# Mutations in a nanobody against a bacterial GCN5-related N-acetyltransferase

The target was a bacterial GCN5-related N-acetyltransferase, from an enzyme family that transfers acetyl groups from acetyl-CoA.

Target sequence: MLPTIRKATTGDISQIVDFQMNMALETERLELNRDILTAGVTNVLTGDRGASYYMAEIEGTLAGMLMITLEWSDWRNGWVWWIQSVYTRPEFRGKGLYKMLYSHIVNLAEKSEEVSGIRLYVDKTNTSAQKVYKTLGMNGDHYLVYEWMKG

Starting nanobody sequence: QVQLVESGGGLVQPGGSLRLSCAASGSSFSNLDLGWYRQAPGKQRELVAHIINLGVREYADSVKGRFTISRDNAKNTVYLQMNSLKPEDTAVYYCNEYTETVYYYDYGYSYKSLSWGQGTQVTVSS

Backbone model:
Amino acid sequence: MLPTIRKATTGDISQIVDFQMNMALETERLELNRDILTAGVTNVLTGDRGASYYMAEIEGTLAGMLMITLEWSDWRNGWVWWIQSVYTRPEFRGKGLYKMLYSHIVNLAEKSEEVSGIRLYVDKTNTSAQKVYKTLGMNGDHYLVYEWMKG
Amino acid sequence: QVQLVESGGGLVQPGGSLRLSCAASGSSFSNLDLGWYRQAPGKQRELVAHIINLGVREYADSVKGRFTISRDNAKNTVYLQMNSLKPEDTAVYYCNEYTETVYYYDYGYSYKSLSWGQGTQVTVSS
Repeated sequence: MLPTIRKATTGDISQIVDFQMNMALETERLELNRDILTAGVTNVLTGDRGASYYMAEIEGTLAGMLMITLEWSDWRNGWVWWIQSVYTRPEFRGKGLYKMLYSHIVNLAEKSEEVSGIRLYVDKTNTSAQKVYKTLGMNGDHYLVYEWMKG
Repeated sequence: QVQLVESGGGLVQPGGSLRLSCAASGSSFSNLDLGWYRQAPGKQRELVAHIINLGVREYADSVKGRFTISRDNAKNTVYLQMNSLKPEDTAVYYCNEYTETVYYYDYGYSYKSLSWGQGTQVTVSS
């Protein structure tokens, strides 16, 4: 059972939408509006939104994903990549799929002189995810995230 | 499937510059990974440069420092700026769309070309 990693295409829209719906229900107890979400995923894959999805496959079955978004850092004269929308199907958990997706993203970032680093947010109560990120060498001690959401 | 049309080729003296353009039509330009390849007479087509949608660029060793790949998503166009041209740069230059797959046990990357343009001739000669 050998995983592969690839960038998403428009053929993946419905599966990405399903992953996002499932993630929101599992982690936030929220039922997202499917039409709004589908438009948002479509805009990433067809528009210039500074974002990309990466998919993990096992034997032709989509097993997990993450999304990259871009932040310009004037301090570093370079890009910081944000990992978002991390999801692994329950039946494929515990197999290191996130580590593989993360390692691919690190490899892409290391090939570029314009990418200065990688960041993500994690729920403060999700200690198992925090442990994984720390094992991968990420530092969670520097910032708190505050948000104001319209509406 | 995207349609690709190259332009900007021509005859130039050694040390000169050219800028190739590749206009894309179809769909989803901003999400595409794009590249430039070239084929000299009697040789195999070889990678010159590629750029992924996140902006990461790679170059063949023979052109590094002289050529720059770029993209303008608003114009659905990818460019190859060629400076300090040499006779050995003479070739037909092709724009392409490609995809990359990474395998778990590091059999390496697998690049698959999805679409090709028709090519534009670059000739570097006195």

The site comprised the target's N-terminal segment from L2 to T9, a helix end, loop and strand from V44 to Y54, the strand residues I68, L70 and W81, and a mostly helical stretch from M100 to E114. In the starting design, the nanobody's CDR1 lay near target K7 and D48, CDR2 reached W81 and K111, and CDR3 paired its backbone with P3 and I5.

All structures and binding outcomes here were computed, and none was measured experimentally. Numbering is sequential along each chain and follows no antibody scheme. Each variant was made from, and compared with, the working design, meaning the best one up to that point.

## N31Y

N31 in CDR1 made a backbone hydrogen bond to target K7, bonded to the backbone of A8 and rested against L45. With tyrosine there, predicted binding was improved, and the variant became the working design.

Y31 kept those hydrogen bonds and spread across target K7, A8, V44, L45 and S52. Nearby, binder N53 lost its packing against K7 but gained a hydrogen bond to the backbone of target A51. The ring probably filled space that the small amide had left open.

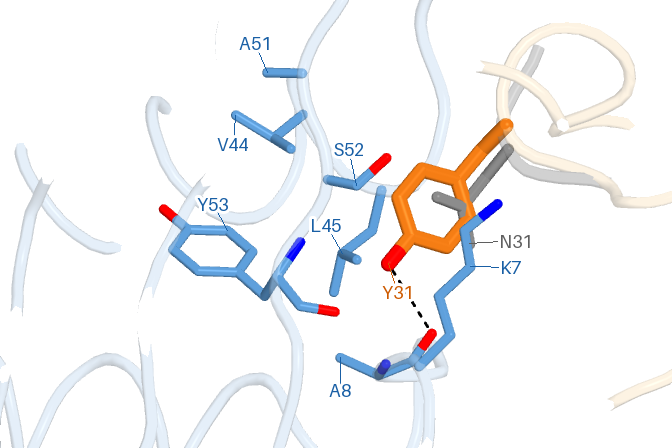
N31Y beside target K7, A8, V44, L45 and S52, with the old side chain in gray, the new one in orange and target residues in blue. In every panel, a dashed line is a polar contact in that particular model; the text counts only contacts that most of the models share.

## Y105F

Y105 in CDR3 lay against target L2. Replacing it with phenylalanine left predicted binding essentially unchanged, so the working design kept tyrosine.

F105 still met L2 and also reached target P3 and M100. The hydroxyl appeared dispensable, and the extra contacts brought no evident benefit.

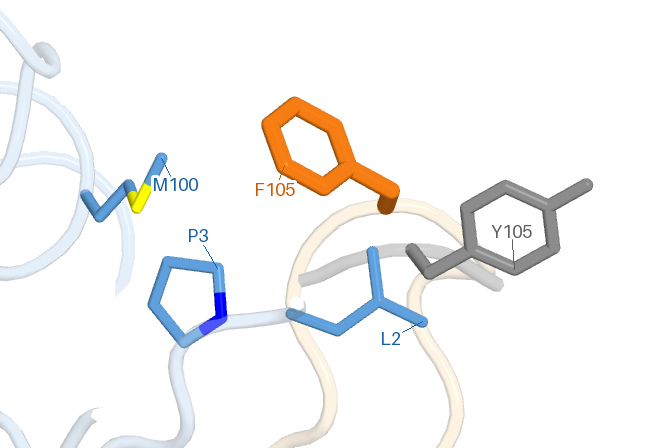
Y105F with target L2, P3 and M100.

## L54W + T101Y + Y105W

This variant enlarged three binder side chains. L54 in CDR2 had sat among target S52, I68, L70 and W81, while in CDR3, T101 had touched T4 and Y105 had touched L2. The combination scored far below the working design and was dropped.

The nanobody could no longer be placed reliably on the target, so no new contacts could be read. Crowding was a plausible cause, but this variant could not show which mutation was responsible.

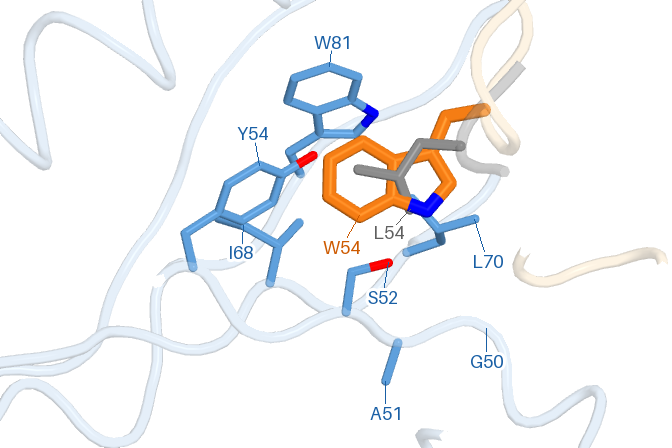
The L54W mutation of this variant, with target S52, Y54, I68, L70 and W81.

## S28R + Y31H + D33Y

In CDR1, S28 grazed target L45 and T46, Y31 covered the patch around A8 and V44, and D33 formed a salt bridge with K7. Changing them to arginine, histidine and tyrosine was computed to be highly unfavorable, and none of the mutations was kept.

The modelled binding position was too uncertain to interpret. Removing the negative charge beside target K7 may have contributed, as may the smaller, more polar ring at position 31, but the effects could not be separated.

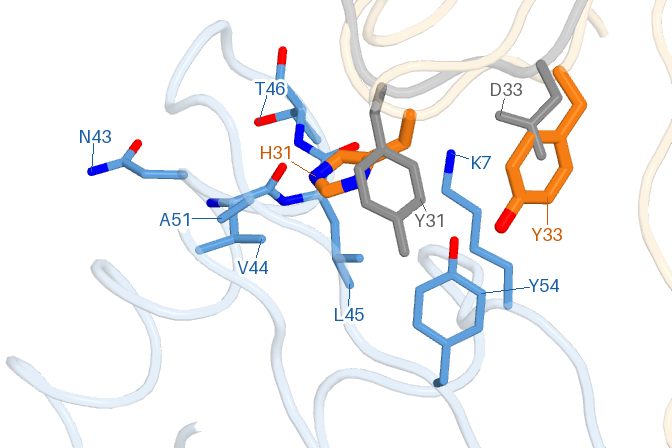
Y31H and D33Y laid onto the earlier design's pose, near target K7, V44, L45 and Y54.

## S30E

S30 in CDR1, which lay against target D48, was replaced with glutamate. The variant came out behind in the prediction and was set aside.

E30 touched target G47 as well as D48, but brought its carboxylate close to that of D48. Repulsion between the like charges probably outweighed the added contact.

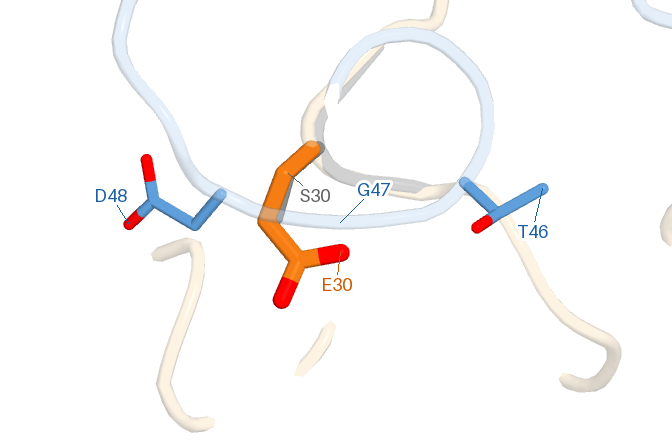
S30E next to target T46, G47 and D48.

## L54S

Serine replaced binder L54, the leucine nestled against target S52, I68, L70 and W81. Predicted binding was greatly reduced, and leucine stayed.

No dependable arrangement of the complex emerged. A short, polar side chain would likely leave the hydrophobic surface of I68, L70 and W81 poorly covered.

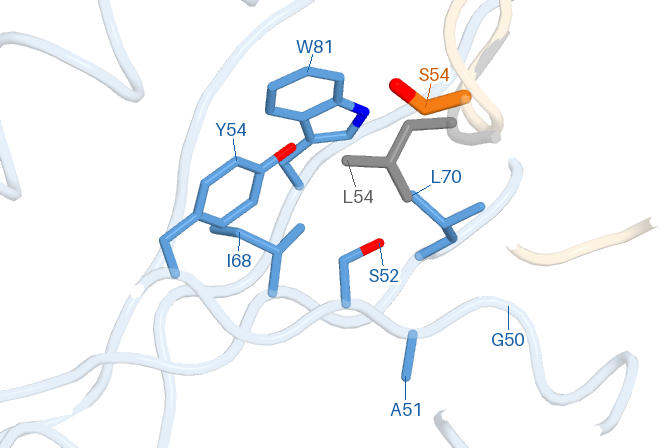
L54S with target S52, I68, L70 and W81.

## E58D

E58 in CDR2 lay along target K111 and formed a salt bridge with it. The aspartate variant scored about level with the working design, which retained E58.

Shorter by one methylene, D58 lost the salt bridge and only brushed K111. This suggested that the ion pair added little, as is often true of those involving a flexible surface lysine.

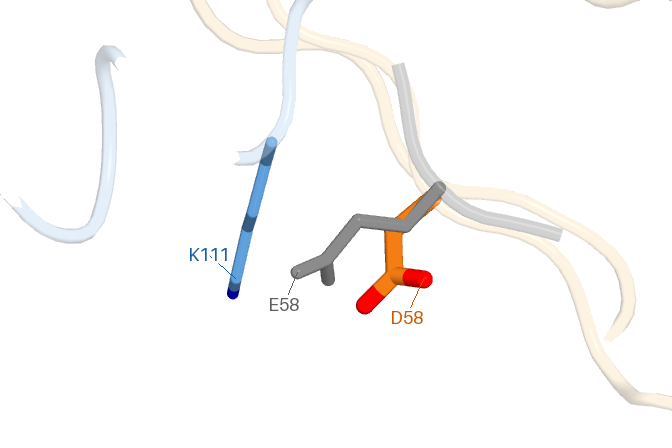
E58D beside target K111.

## L54T

Binder L54, in contact with target S52, I68, L70 and W81, was changed to threonine. The result was expected to be a much weaker binder and was not carried forward.

Its placement on the target was unreliable. Threonine has a methyl group that serine lacks, but it was probably still too short and polar to do the work of leucine.

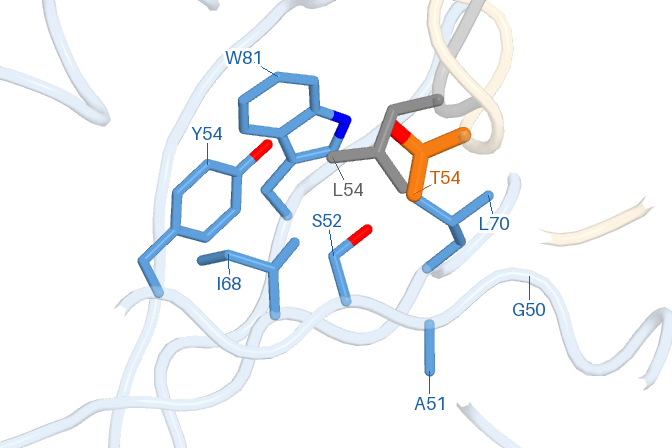
L54T with target S52, I68, L70 and W81.

## S30A

Alanine removed the hydroxyl from binder S30, the neighbor of target D48. This variant scored above the working design and replaced it, so N31Y + S30A went forward.

A30 touched D48 just as serine had, and the contacts did not explain the gain. One possibility was that the hydroxyl had been partly shielded from water without a hydrogen bond to compensate.

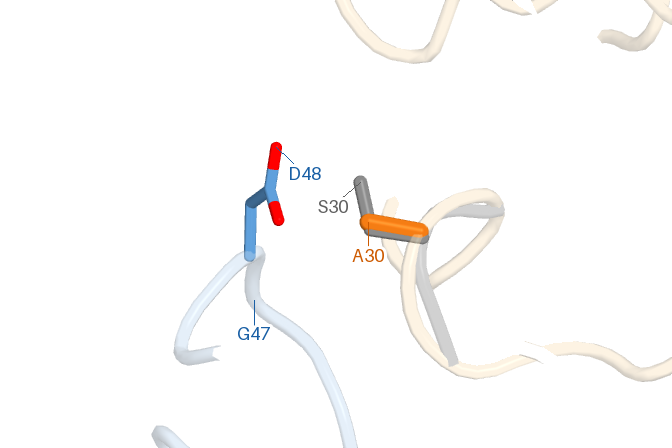
S30A next to target G47 and D48.

## S28T + Y31W + L32Y

Within CDR1, S28 made glancing contact with target L45 and T46, and L32 did likewise with K7, whereas Y31 was closely engaged with K7, A8, V44, L45 and S52. With threonine at 28, tryptophan at 31 and tyrosine at 32, the variant came out far behind in the prediction and was discarded.

The modelled complex was too doubtful to supply contacts. Adjacent bulky rings might have distorted the loop or overfilled the patch, though no single mutation could be blamed.

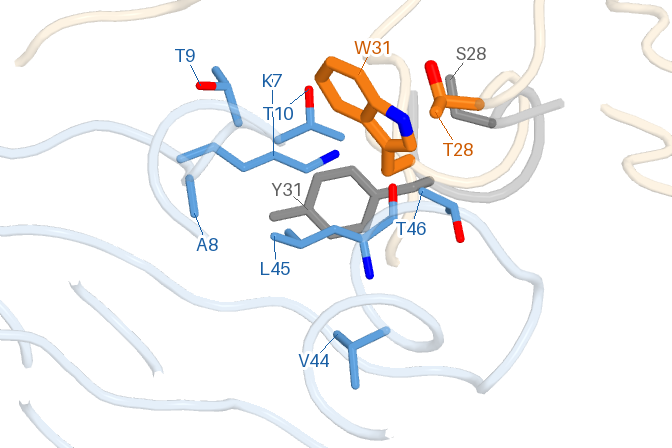
Y31W and S28T near target K7, A8, V44, L45 and T46.

## D33E

Binder D33 pressed against target K7 and formed a salt bridge with it. Lengthening it to glutamate was computed to be strongly unfavorable, and aspartate was retained.

E33 still touched K7, but the salt bridge was gone. Binder L54 also traded contact with target A51 for target Y54. The carboxylate apparently had to sit at a precise distance from the backbone. Unlike at position 58, keeping the charge was not enough.

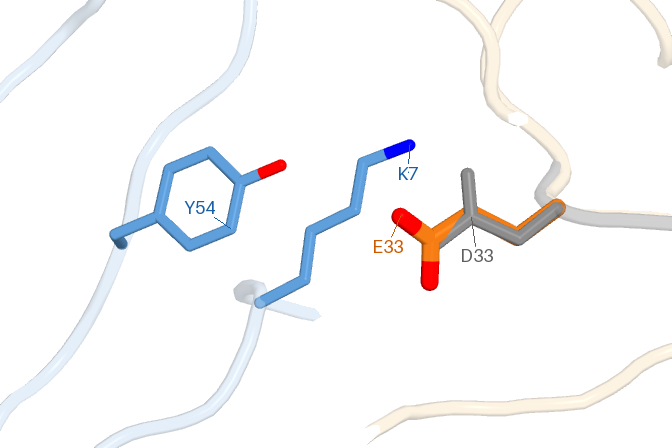
D33E with target K7 and Y54.

## L54M

Methionine replaced binder L54, which at this stage touched target A51, S52, I68, L70 and W81. Predicted binding was reduced, and the working design stood.

M54 kept most of those neighbors, exchanging A51 for target Y54. Its hydrophobic character may explain why the loss was smaller than with serine or threonine, while its flexible, unbranched chain probably fitted less snugly than leucine.

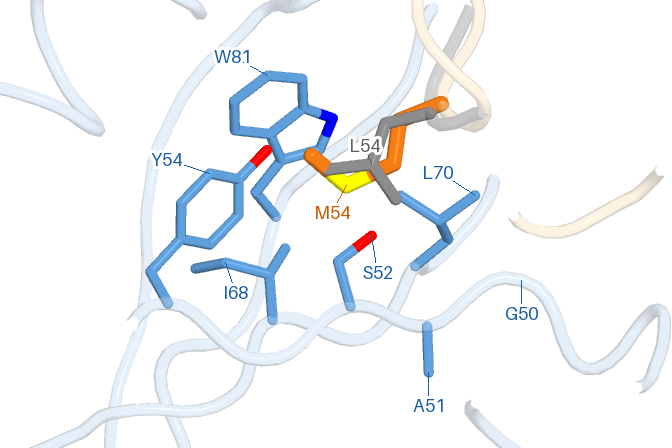
L54M among target A51, S52, Y54, I68, L70 and W81.

## T99Q + Y104M + Y105E

All three mutations fell in CDR3. T99 had only skimmed target K7, Y104 had shared a backbone hydrogen bond with P3 and leaned on M100, and Y105 had met L2. The variant came out ahead in the prediction and became the working design.

Q99 lay against target R6 and hydrogen-bonded to the backbone of K7. M104 kept the backbone bond and fitted against P3, I5 and M100, while E105 still touched L2. Elsewhere, binder Y109 gained a hydrogen bond to target N107, and binder L54 and N73 lost their packing against target A51 and D48, respectively. The longer reach of glutamine and the nonpolar contacts of methionine were both plausible contributors, but no mutation was tested alone.

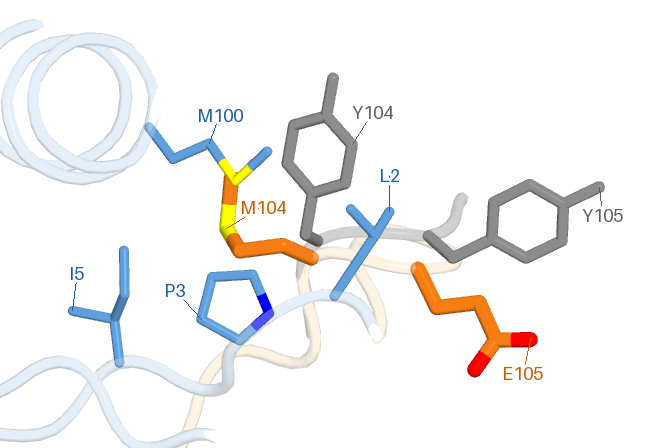
Y104M and Y105E with target L2, P3, I5 and M100.

## L54W

Tryptophan was introduced by itself at binder position 54, where leucine contacted target S52, I68, L70 and W81. The variant scored far below the working design and was not adopted.

W54 kept these partners and added A51, so the contacts alone did not account for the drop. The large, rigid indole probably fitted only with strain. This mutation could therefore have been enough to explain the result of L54W + T101Y + Y105W, although the other two remained untested individually.

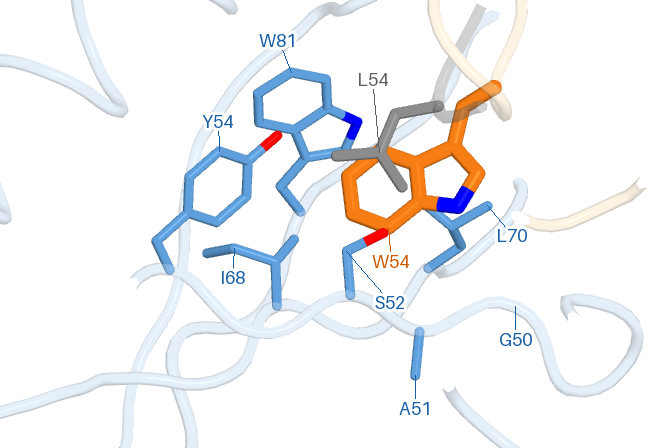
L54W with target A51, S52, I68, L70 and W81.

## Y31L

Leucine took the place of binder Y31, which had covered target K7, A8, V44, L45 and S52 and hydrogen-bonded to K7 and A8. The variant was expected to be a weaker binder, so tyrosine remained.

L31 preserved the backbone bond to K7 but lost the bond to A8, and lay against L45, T46 and G47. The surroundings shifted too. Binder N53 lost its bond to target A51, D33 lost its packing against K7, and S28 gained a bond to the backbone of T46. Leucine apparently could not reproduce tyrosine's combination of broad coverage and hydrogen bonding.

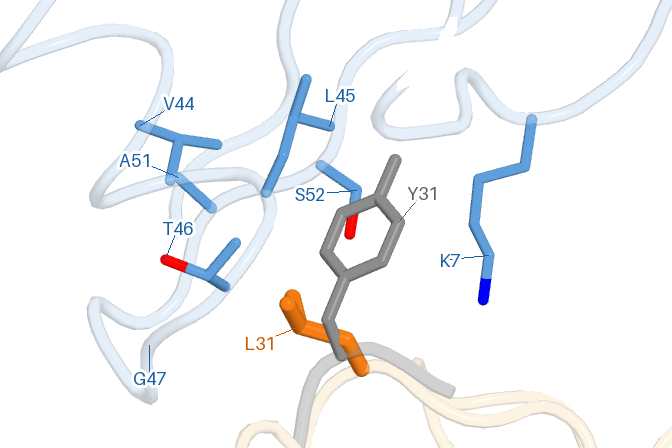
Y31L near target K7, V44, L45, T46, G47 and S52.

## Final design: S30A + N31Y + T99Q + Y104M + Y105E

The best design overall carried these five mutations. Its predicted binding was far better than that of the starting nanobody, and its interface was modelled with confidence.

Final sequence: QVQLVESGGGLVQPGGSLRLSCAASGSSFAYLDLGWYRQAPGKQRELVAHIINLGVREYADSVKGRFTISRDNAKNTVYLQMNSLKPEDTAVYYCNEYQETVYMEDYGYSYKSLSWGQGTQVTVSS

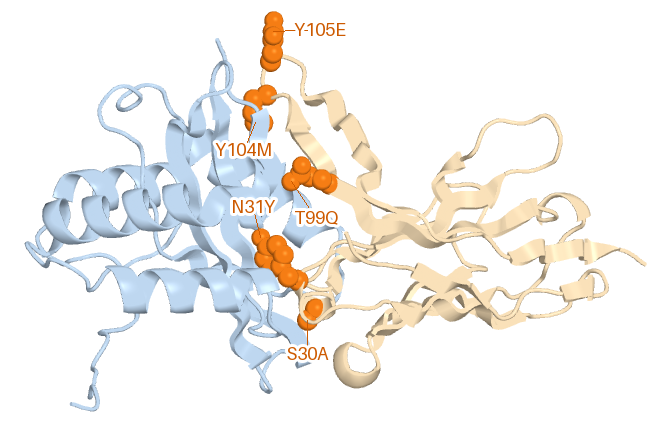
The whole final complex, with the target in pale blue, the binder in pale orange and the side chains that differ from the start as orange spheres.

## What the predictions favored against this target

Binder positions 31, 33 and 54 appeared to carry the interface. The predictions favored tyrosine at 31, spanning target K7, A8, V44, L45 and S52, and aspartate at 33, at salt-bridge distance from K7. At 54 they favored a medium-sized, branched hydrophobic side chain against target I68, L70 and W81, with leucine ahead of every replacement tried.

Beside target D48, small, nonpolar alanine was preferred at position 30. In CDR3, Q99, M104 and E105 were favored as a set, with the backbone pairing to target P3 and I5 intact. Shortening E58 or removing the hydroxyl of Y105 made little predicted difference.

The changes to avoid, according to the predictions, were a negative charge at 30, leucine at 31, a longer acid at 33, and small polar residues, tryptophan or, less severely, methionine at 54. Additional contacts did not reliably improve predicted binding, which seemed to depend more on side-chain shape and the exact placement of charge.